Scientist: A tryptophan on a strand stands out at this site, its broad ring lying beside a valine and a leucine. The target is an HNH endonuclease signature motif containing protein from Corynebacterium, possibly just one domain of it.

Its sequence is MDQAAMRVSPAYSTPPLIGAYVEGRDGVCRWPGCNRPAFSCQKDHRIDFSEGGKTTAGNLASLCQHHHNIKTDRSAFYIMDPHSGDIVWLFQDGRWEYDEPQGPLATKNKNWALTVAQAIAARRRNAAKERTDT

The starting nanobody is EVQLVESGGGLVQPGGSLRLSCTTSTSGRLVYNMGWYRQAPGKQRELVASIIIFGSTDYADSMKGRFTISRDNARNTVFLEMNNLTTEDTAVYYCNAEAINVAGEEGDYWGQGTQVTVSS

Predicted structure:
């Protein structure tokens, strides 16, 4: 499974090997408290593919259709550490929650300083695009 | 609105210890970085220590080993434990917080400062 964790795909769609690793890491949907099995979830890019985010296990999180839609409509966002798969969610009401992957392939190796810097840069770019689209 | 409330400053003898704390109130924001800066009379403000949400720390070289930063992420509270203080540590200490909301709007916020005086 370590080789799947290191694979990089140039395509947006998720190759089966990478998908299987992400499912084995996550166990369930990464929305806090959701128990939908990861194998029935979509694979969400933590850094958008259009912004240079690659299709790698470290850039994918399992979200069921319901919670994927909520994230896509910008009612919530998350920052995921690509090594551990740990996630912090921020919701519109200002709550945040920390979520750990529940599958057997999860690791504890983290670099939150780099992870936060990457997430802030991506959010800044998206906010600028929205201002120009109005 | 974001407000920072600092406490723990005061007068202490050389070799003594102080614990600073700062609580950040936020609405709709994730506070992803908090820290302490200081400014002595006639000097520029300098980083003392900072801590990223979930524990990644950064210290100015001269403070390493004497000062410890820690953070309660649930309460958006940062602490600075200062040990083996010398007169060179006398300064106003400022709390800093960096935060972002779901729309990607960032903020950089500062406390009013708390005086630390090290004098025999």
């Amino acid at each position: 499974m370590d080789q799947a964790a290191m694979r990089v795909s140039p395509a947006y769609s998720t190759p089966p090997l990478i998908g299987a690793y992400v499912e084995g890491r996550d166990g369930v949907c990464r929305w806090p408290g959701c128990n939908r099995p990861a194998f029935s979830c979509q694979k969400d890019h933590r850094i958008d593919f259009s912004e240079g985010g690659k299709t790698t296990a470290g850039n994918l999180a399992s979200l069921c259709q319901h919670h994927h839609n909520i994230k896509t409509d910008r009612s919530a966002f998350y920052i995921m550490d690509p090594h551990s798969g740990d996630i912090v969610w921020l919701f519109q009401d200002g709550r945040w929650e920390y979520d750990e992957p529940q599958g057997p392939l999860a690791t504890k190796n983290k670099n939150w300083a780099l992870t936060v810097a990457q997430a802030i840069a991506a959010r800044r770019r998206n906010a600028a695009k929205e201002r120009t689209d109005t | 609105e974001v407000q920072l409330v600092e406490s723990g400053g005061g007068l202490v003898q050389p070799g003594g210890s102080l614990r600073l704390s700062c609580t950040t109130s936020t609405s709709g924001r994730l506070v992803y970085n908090m820290g302490w800066y200081r400014q002595a009379p006639g000097k520029q403000r300098e980083l003392v220590a900072s801590i990223i949400i979930f524990g990644s720390t950064d210290y100015a070289d001269s403070m390493k080993g004497r000062f410890t930063i820690s953070r309660d992420n649930a309460r958006n509270t940062v602490f600075l434990e200062m040990n083996n203080l010398t007169t060179e540590d006398t300064a106003v200490y400022y709390c800093n917080a960096e935060a972002i909301n779901v729309a990607g709007e960032e903020g950089d916020y500062w406390g009013q400062g708390t005086q630390v005086t090290v004098s025999s």

Numbering runs sequentially along each chain, with no antibody scheme. How does the binder sit?

Colleague: All structures and outcomes here are computed, and none is confirmed by experiment. The binder's CDR1, CDR2 and CDR3 loops cover the target's strands around Val88, Leu90 and that tryptophan, Trp96, plus a helical face running from Trp112 to Arg124. Each mutant is compared with the reference, the best design so far.

Scientist: Take proline in place of the binder's Gly28, which grazes target residues Leu90 and Gln92 to Gly94, and phenylalanine in place of Val102, which rests on the target's Phe77 and Leu90 to Gln92 and makes a backbone hydrogen bond to Arg123. Briefly, the effect on binding?

Colleague: The pair is predicted to impair it, and no reliable pose emerges. Proline may constrain CDR1, or the ring may fit poorly, but the two can't be separated.

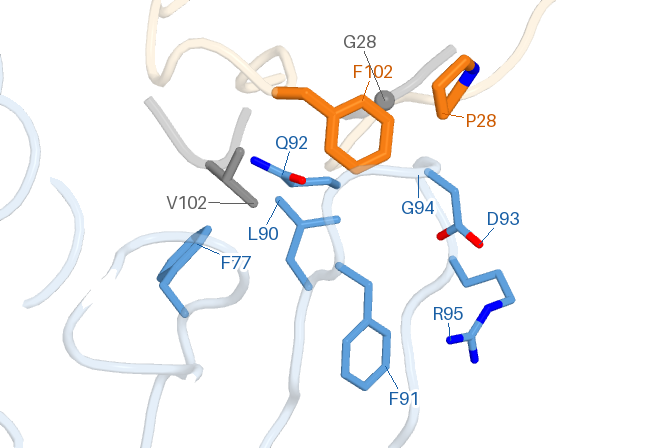
Phenylalanine in place of Val102 and proline in place of Gly28 near the target's Phe77, Leu90 and Gly94, with old side chains gray, new ones orange and target residues blue. Each close-up shows one of several predicted models, with close polar atoms joined by dashes; the text counts only contacts that most of the models share.

Scientist: Is serine in place of that same Gly28, with glutamate in place of Asp108, which has no lasting target contact, predicted to strengthen or weaken binding?

Colleague: Predicted to strengthen it, so this becomes the reference. Ser28 only brushes the target's Leu90 and Gly94, and Glu108 makes no stable contact, so neither explains the gain directly. The pose shifts: binder Leu30 and Phe54 reach target Ile79, while binder Tyr32 and Ile52 lose contacts with the helix.

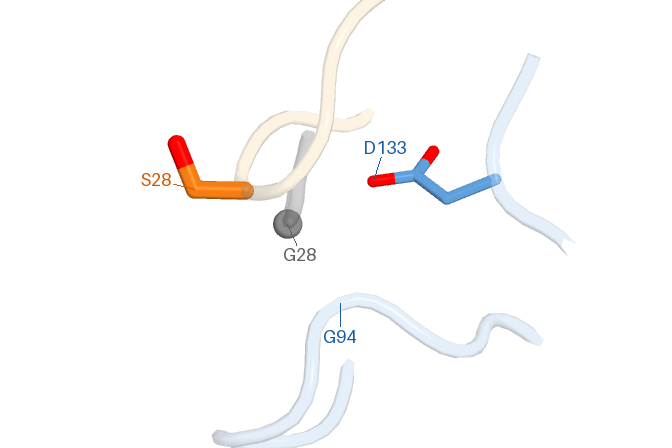
Serine in place of Gly28, with the target's Gly94 and Asp133.

Scientist: Gain, loss or no change from isoleucine in place of Val102, now against target Leu90 to Gln92, and alanine in place of Gly104, which skims target Phe77?

Colleague: A large predicted loss, with no dependable pose. Each adds just one carbon, so CDR3 may be sensitive to shape or need glycine's flexibility.

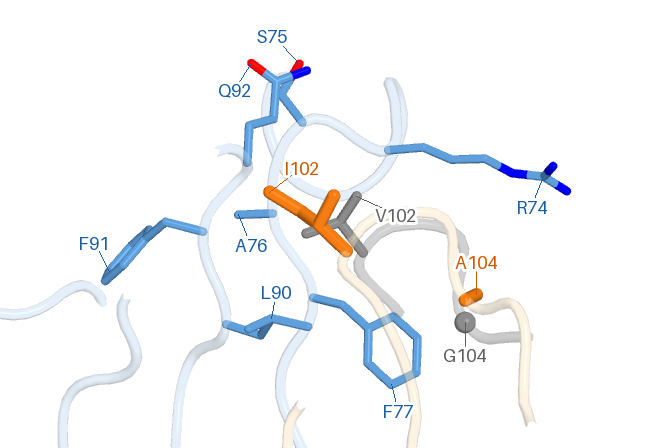
Isoleucine in place of Val102 and alanine in place of Gly104, near the target's Phe77 and Leu90 to Gln92.

Scientist: In CDR1, Ser27 brushes the target's Asp93 and Gly94, Leu30 covers Ile79, Val88, Leu90 and Trp96, and Tyr32 meets Ile79. What do threonine in place of Ser27, alanine in place of Leu30 and methionine in place of Tyr32 do to binding?

Colleague: They are expected to impair it badly, and the pose becomes uncertain. Alanine probably covers too little of that hydrophobic patch, though it isn't tested alone.

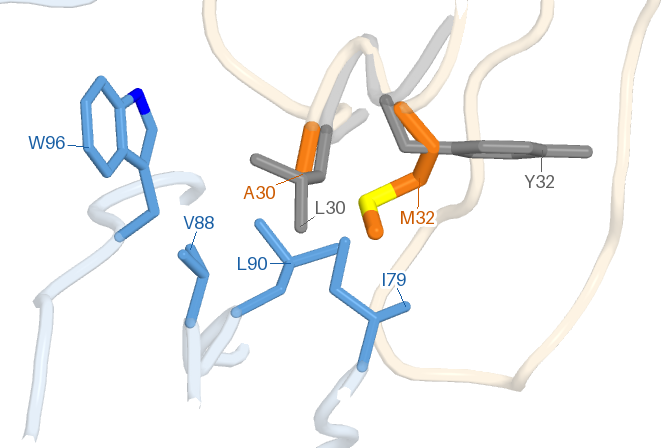
Alanine in place of Leu30 and methionine in place of Tyr32, by the target's Ile79, Val88, Leu90 and Trp96.

Scientist: The binder's Phe54 lies against target Ile79 to Asp81, Asp86 to Val88 and Trp112, while its Asn101 grazes Phe77 and Leu90. Is binding stronger or weaker with histidine in place of Phe54, phenylalanine in place of Asn101 and tryptophan in place of Gly104, beside target Phe77?

Colleague: Predicted to be much weaker, without a trustworthy pose. The more polar histidine may suit that patch less well, or the two new rings may crowd CDR3.

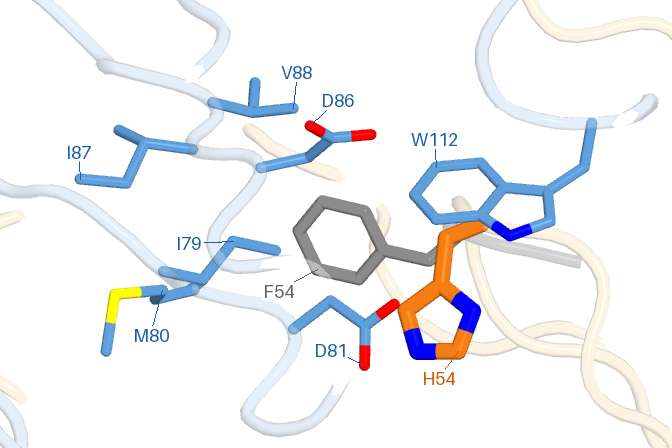
Histidine in place of Phe54, among the target's Ile79, Val88 and Trp112.

Scientist: Gain, loss or no change from proline in place of Tyr32, isoleucine in place of Phe54 and leucine in place of Gly55? The first two have the contacts just described, and Gly55 skims target Trp112.

Colleague: A predicted loss, with the pose unresolved. Isoleucine lacks the flat ring, and the other two substitutions could distort their loops.

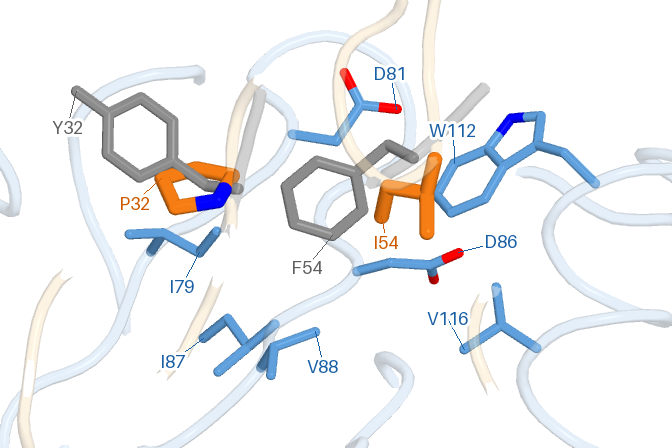
Isoleucine in place of Phe54 and proline in place of Tyr32, near the target's Ile79, Val88 and Trp112.

Scientist: How does binding respond to glycine in place of Arg29, which just reaches target Leu90, and arginine in place of Ile53, which rests on target Val88?

Colleague: It drops sharply in the prediction, and no pose is convincing. A charge against the nonpolar valine is a plausible cost, as is a floppier CDR1.

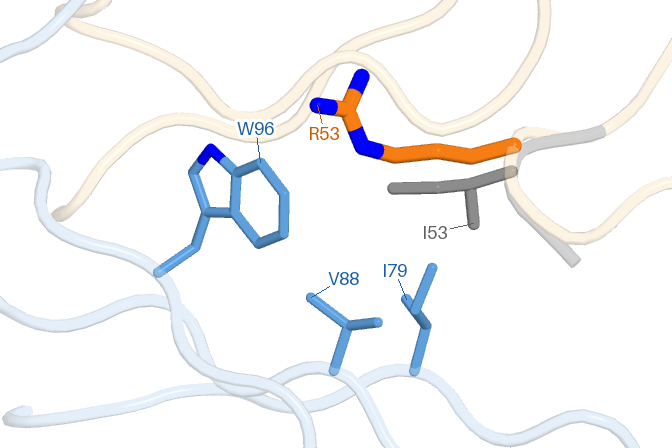
Arginine in place of Ile53, near the target's Ile79, Val88 and Trp96.

Scientist: Do valine in place of Ile53, arginine in place of Gly55 and serine in place of Asn101 strengthen or weaken binding? The old residues sit by target Val88, Trp112 and Phe77, respectively.

Colleague: They are predicted to weaken it greatly, leaving no reliable pose. Valine offers less surface, and arginine may strain the CDR2 turn.

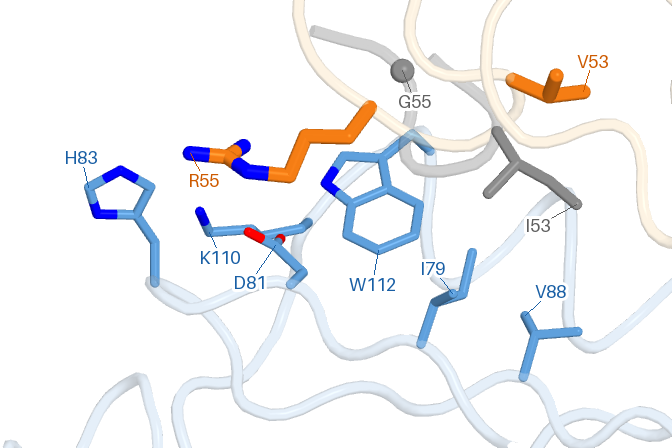
Arginine in place of Gly55 and valine in place of Ile53, near the target's Val88, Lys110 and Trp112.

Scientist: Consider serine in place of Thr26, which has no steady partner, alanine in place of Ser27, near target Asp93, and proline in place of Ile53, on target Val88. Gain, loss or no change?

Colleague: A large computed loss, with no settled pose. Proline removes a backbone hydrogen bond donor and may reshape CDR2, though the CDR1 substitutions could contribute.

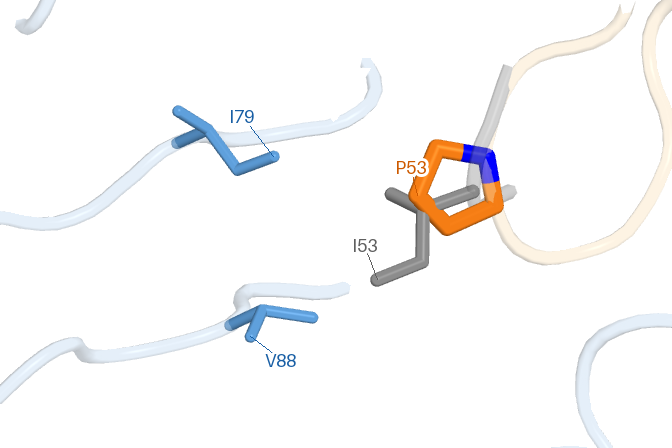
Proline in place of Ile53, beside the target's Ile79 and Val88.

Scientist: Briefly, binding with arginine in place of Ser27, by target Asp93, and tryptophan in place of Val102, on target Leu90 to Gln92?

Colleague: Heavily impaired in the model, and the pose is unclear. Any attraction to the aspartate seems insufficient, and tryptophan may match valine's site poorly.

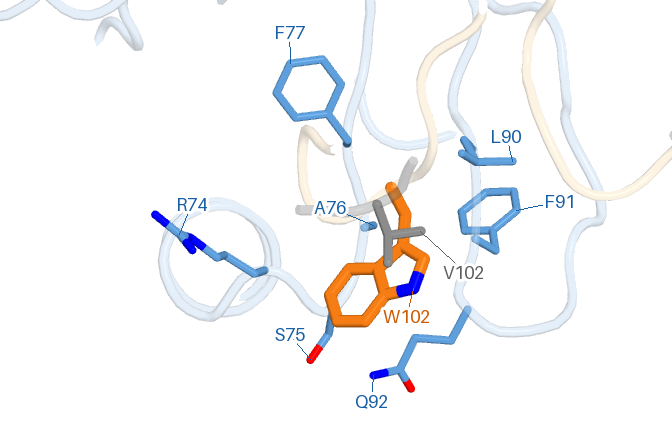
Tryptophan in place of Val102, near the target's Phe77 and Leu90 to Gln92.

Scientist: Is binding stronger or weaker with valine in place of Ile53, on target Val88, and leucine in place of Ala103, which grazes target Arg74?

Colleague: Predicted to be far weaker, again without a dependable pose. Both mutants containing Val53 fare badly, which hints that isoleucine's extra carbon matters, but neither isolates it.

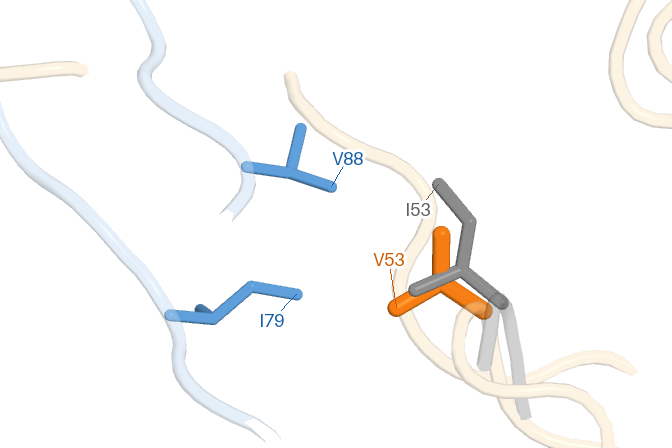
Valine in place of Ile53, beside the target's Ile79 and Val88.

Scientist: Gain, loss or no change from leucine in place of Tyr32, on target Ile79, asparagine in place of Ile52, now without a stable contact, and arginine in place of Ala103, by target Arg74?

Colleague: A large predicted gain, making this the reference. Leu32 touches both Ile79 and Ile120 of the target, Asn52 meets Val116, and Arg103 lies against Arg74 despite their like charges. The pose shifts, so binder Phe54, Ser56 and Glu98 gain target Val116, Ala113 and Ile120, respectively, while Leu30 and Phe54 leave Ile79. Fuller coverage of the helix may be the reason, though no single substitution can take the credit.

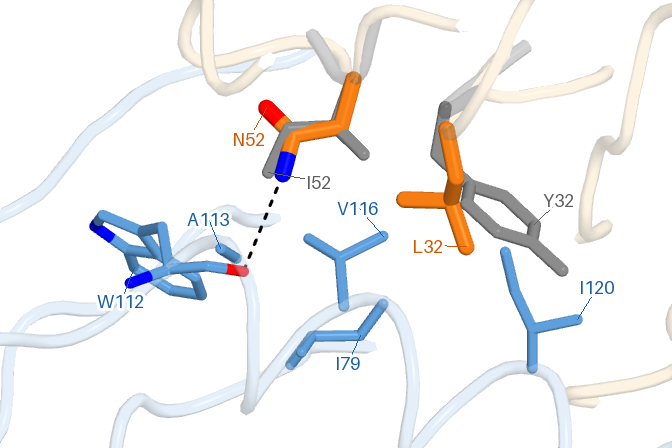
Leucine in place of Tyr32 and asparagine in place of Ile52, with the target's Ile79, Val116 and Ile120.

Scientist: The binder's Ser28 still brushes target Leu90 and Gly94, its Leu30 covers Val88, Leu90 and Trp96, and its Ile53 now meets Trp96. What do arginine in place of Ser28, isoleucine in place of Leu30 and lysine in place of Ile53 do to binding?

Colleague: They are predicted to impair it severely, and no pose is credible. Two new charges border a hydrophobic patch, and isoleucine's different branching may also fit less well.

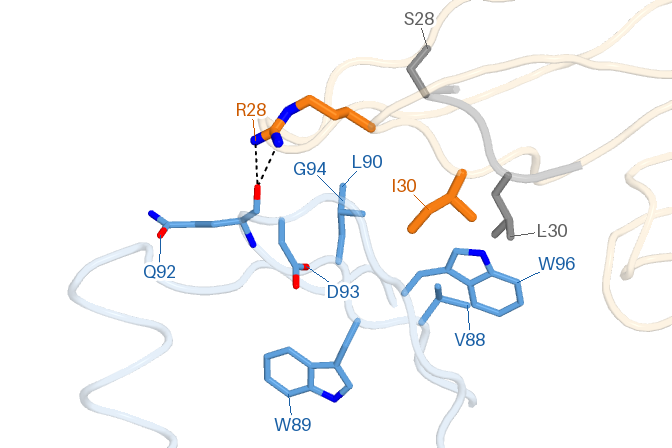
Isoleucine in place of Leu30 and arginine in place of Ser28, near the target's Val88, Leu90 and Trp96.

Scientist: The binder's Glu98 touches target Ile120 and forms a salt bridge with Arg124, and its Gly104 makes a backbone hydrogen bond to Arg123. Do isoleucine in place of Glu98 and tyrosine in place of Gly104 strengthen or weaken binding?

Colleague: They are expected to weaken it greatly. In a different pose, Tyr104 lies on target Phe77 and Leu90, and Ile98 has no lasting contact. Both positions let go of the helix, apparently without enough in return.

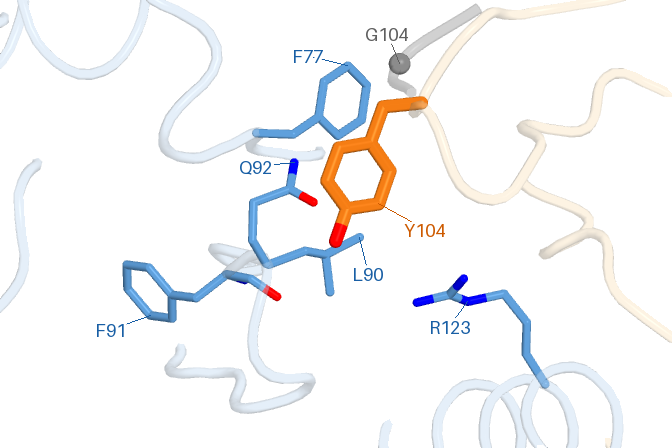
Tyrosine in place of Gly104, with the target's Phe77, Leu90 and Arg123.

Scientist: Gain, loss or no change from threonine in place of Ser27, tyrosine in place of Ser56 and asparagine in place of Glu108? Ser27 grazes target Asp93 and Gly94, Ser56 rests on Ala113, and Glu108 skims Arg124.

Colleague: Essentially no predicted change, so the reference stays. Thr27 keeps the same light contacts, Tyr56 adds target Trp112, and Asn108 loses touch. These positions seem tolerant, unless their effects cancel.

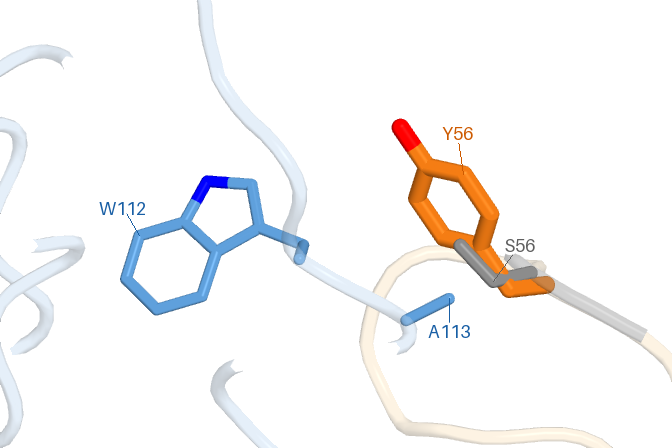
Tyrosine in place of Ser56, beside the target's Trp112 and Ala113.

Scientist: Briefly, binding with glutamine in place of Arg29, just touching target Leu90, and tyrosine in place of Val102, now on target Ala76 and Leu90 to Gln92?

Colleague: Impaired, in the prediction. Gln29 makes no stable contact. Tyr102 keeps Leu90 to Gln92, reaches Arg74 and Ser75, and forms a backbone hydrogen bond with Phe77. Binder Glu105 gains a salt bridge to target Arg74, while binder Leu30 leaves Val88. So a ring can fit here, and the contacts don't readily explain the loss.

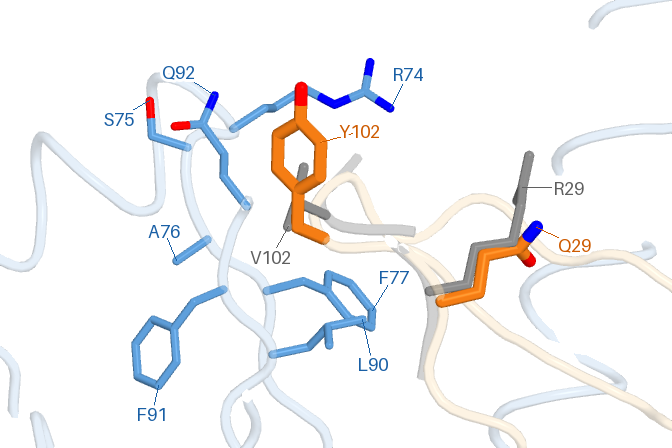
Tyrosine in place of Val102 and glutamine in place of Arg29, near the target's Arg74, Phe77 and Leu90.

Scientist: The binder's Glu98 and Glu106 both touch target Ile120 and form salt bridges with Arg124, and Glu106 also rests on Arg123. Is binding stronger or weaker with phenylalanine in place of Glu98 and tyrosine in place of Glu106?

Colleague: Predicted to be stronger, and both are carried forward. Both rings lie on target Ala119 and Arg123, Phe98 also covers Ile120, and Tyr106 makes a backbone hydrogen bond to Arg123. Binder Tyr37 and Glu108 now engage Arg124, and binder Asn33 meets Ile120 as Leu32 leaves it. Rings probably suit the helix's nonpolar surface, including arginine's hydrocarbon stem, while other residues take over the polar contacts.

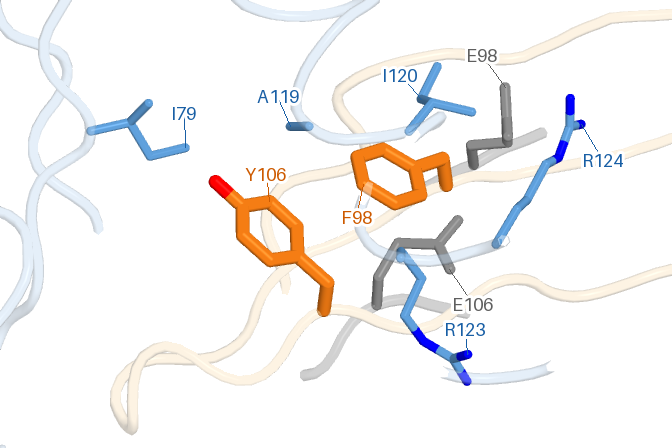
Tyrosine in place of Glu106 and phenylalanine in place of Glu98, by the target's Ala119, Ile120, Arg123 and Arg124.

Scientist: Which design is best overall?

Colleague: That last mutant, with a confident modelled interface and far better predicted binding than the start. It carries Ser28, Leu32, Asn52, Phe98, Arg103, Tyr106 and Glu108.

Its sequence is EVQLVESGGGLVQPGGSLRLSCTTSTSSRLVLNMGWYRQAPGKQRELVASINIFGSTDYADSMKGRFTISRDNARNTVFLEMNNLTTEDTAVYYCNAFAINVRGEYGEYWGQGTQVTVSS

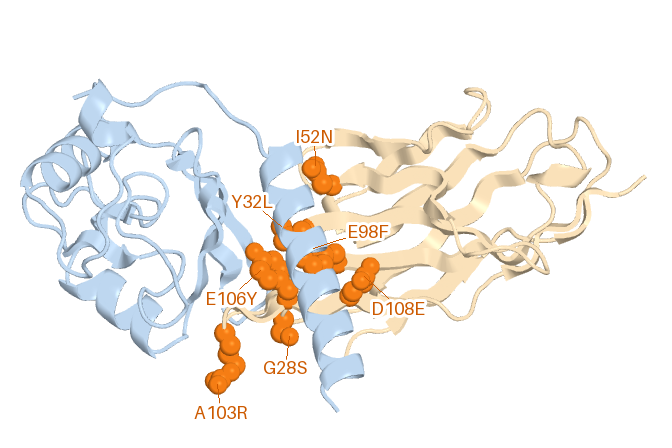
The whole final complex, with the target pale blue, the binder pale orange and side chains that differ from the start as orange spheres.

Scientist: What does this target want from a binder?

Colleague: The predictions favor hydrophobic cover across both strands and helix, though the substitutions come in groups, so individual preferences are inferred. On the strands, binder Leu30 and Ile53 lie on target Trp96, Leu32 and Ile100 on Ile79, and the compact Val102 on Leu90 to Gln92. The binder's aromatic Phe54 spans target Val88, Tyr98, Trp112 and Val116. Along the helix, they favor rings at binder positions 98 and 106 against target Ala119 to Arg123, with polar partners such as binder Tyr37 and Glu108 for target Arg124. They disfavor mutants that shrink Leu30, put a charge or proline at 53, remove the ring at 54, or enlarge Gly55, Val102 or Gly104.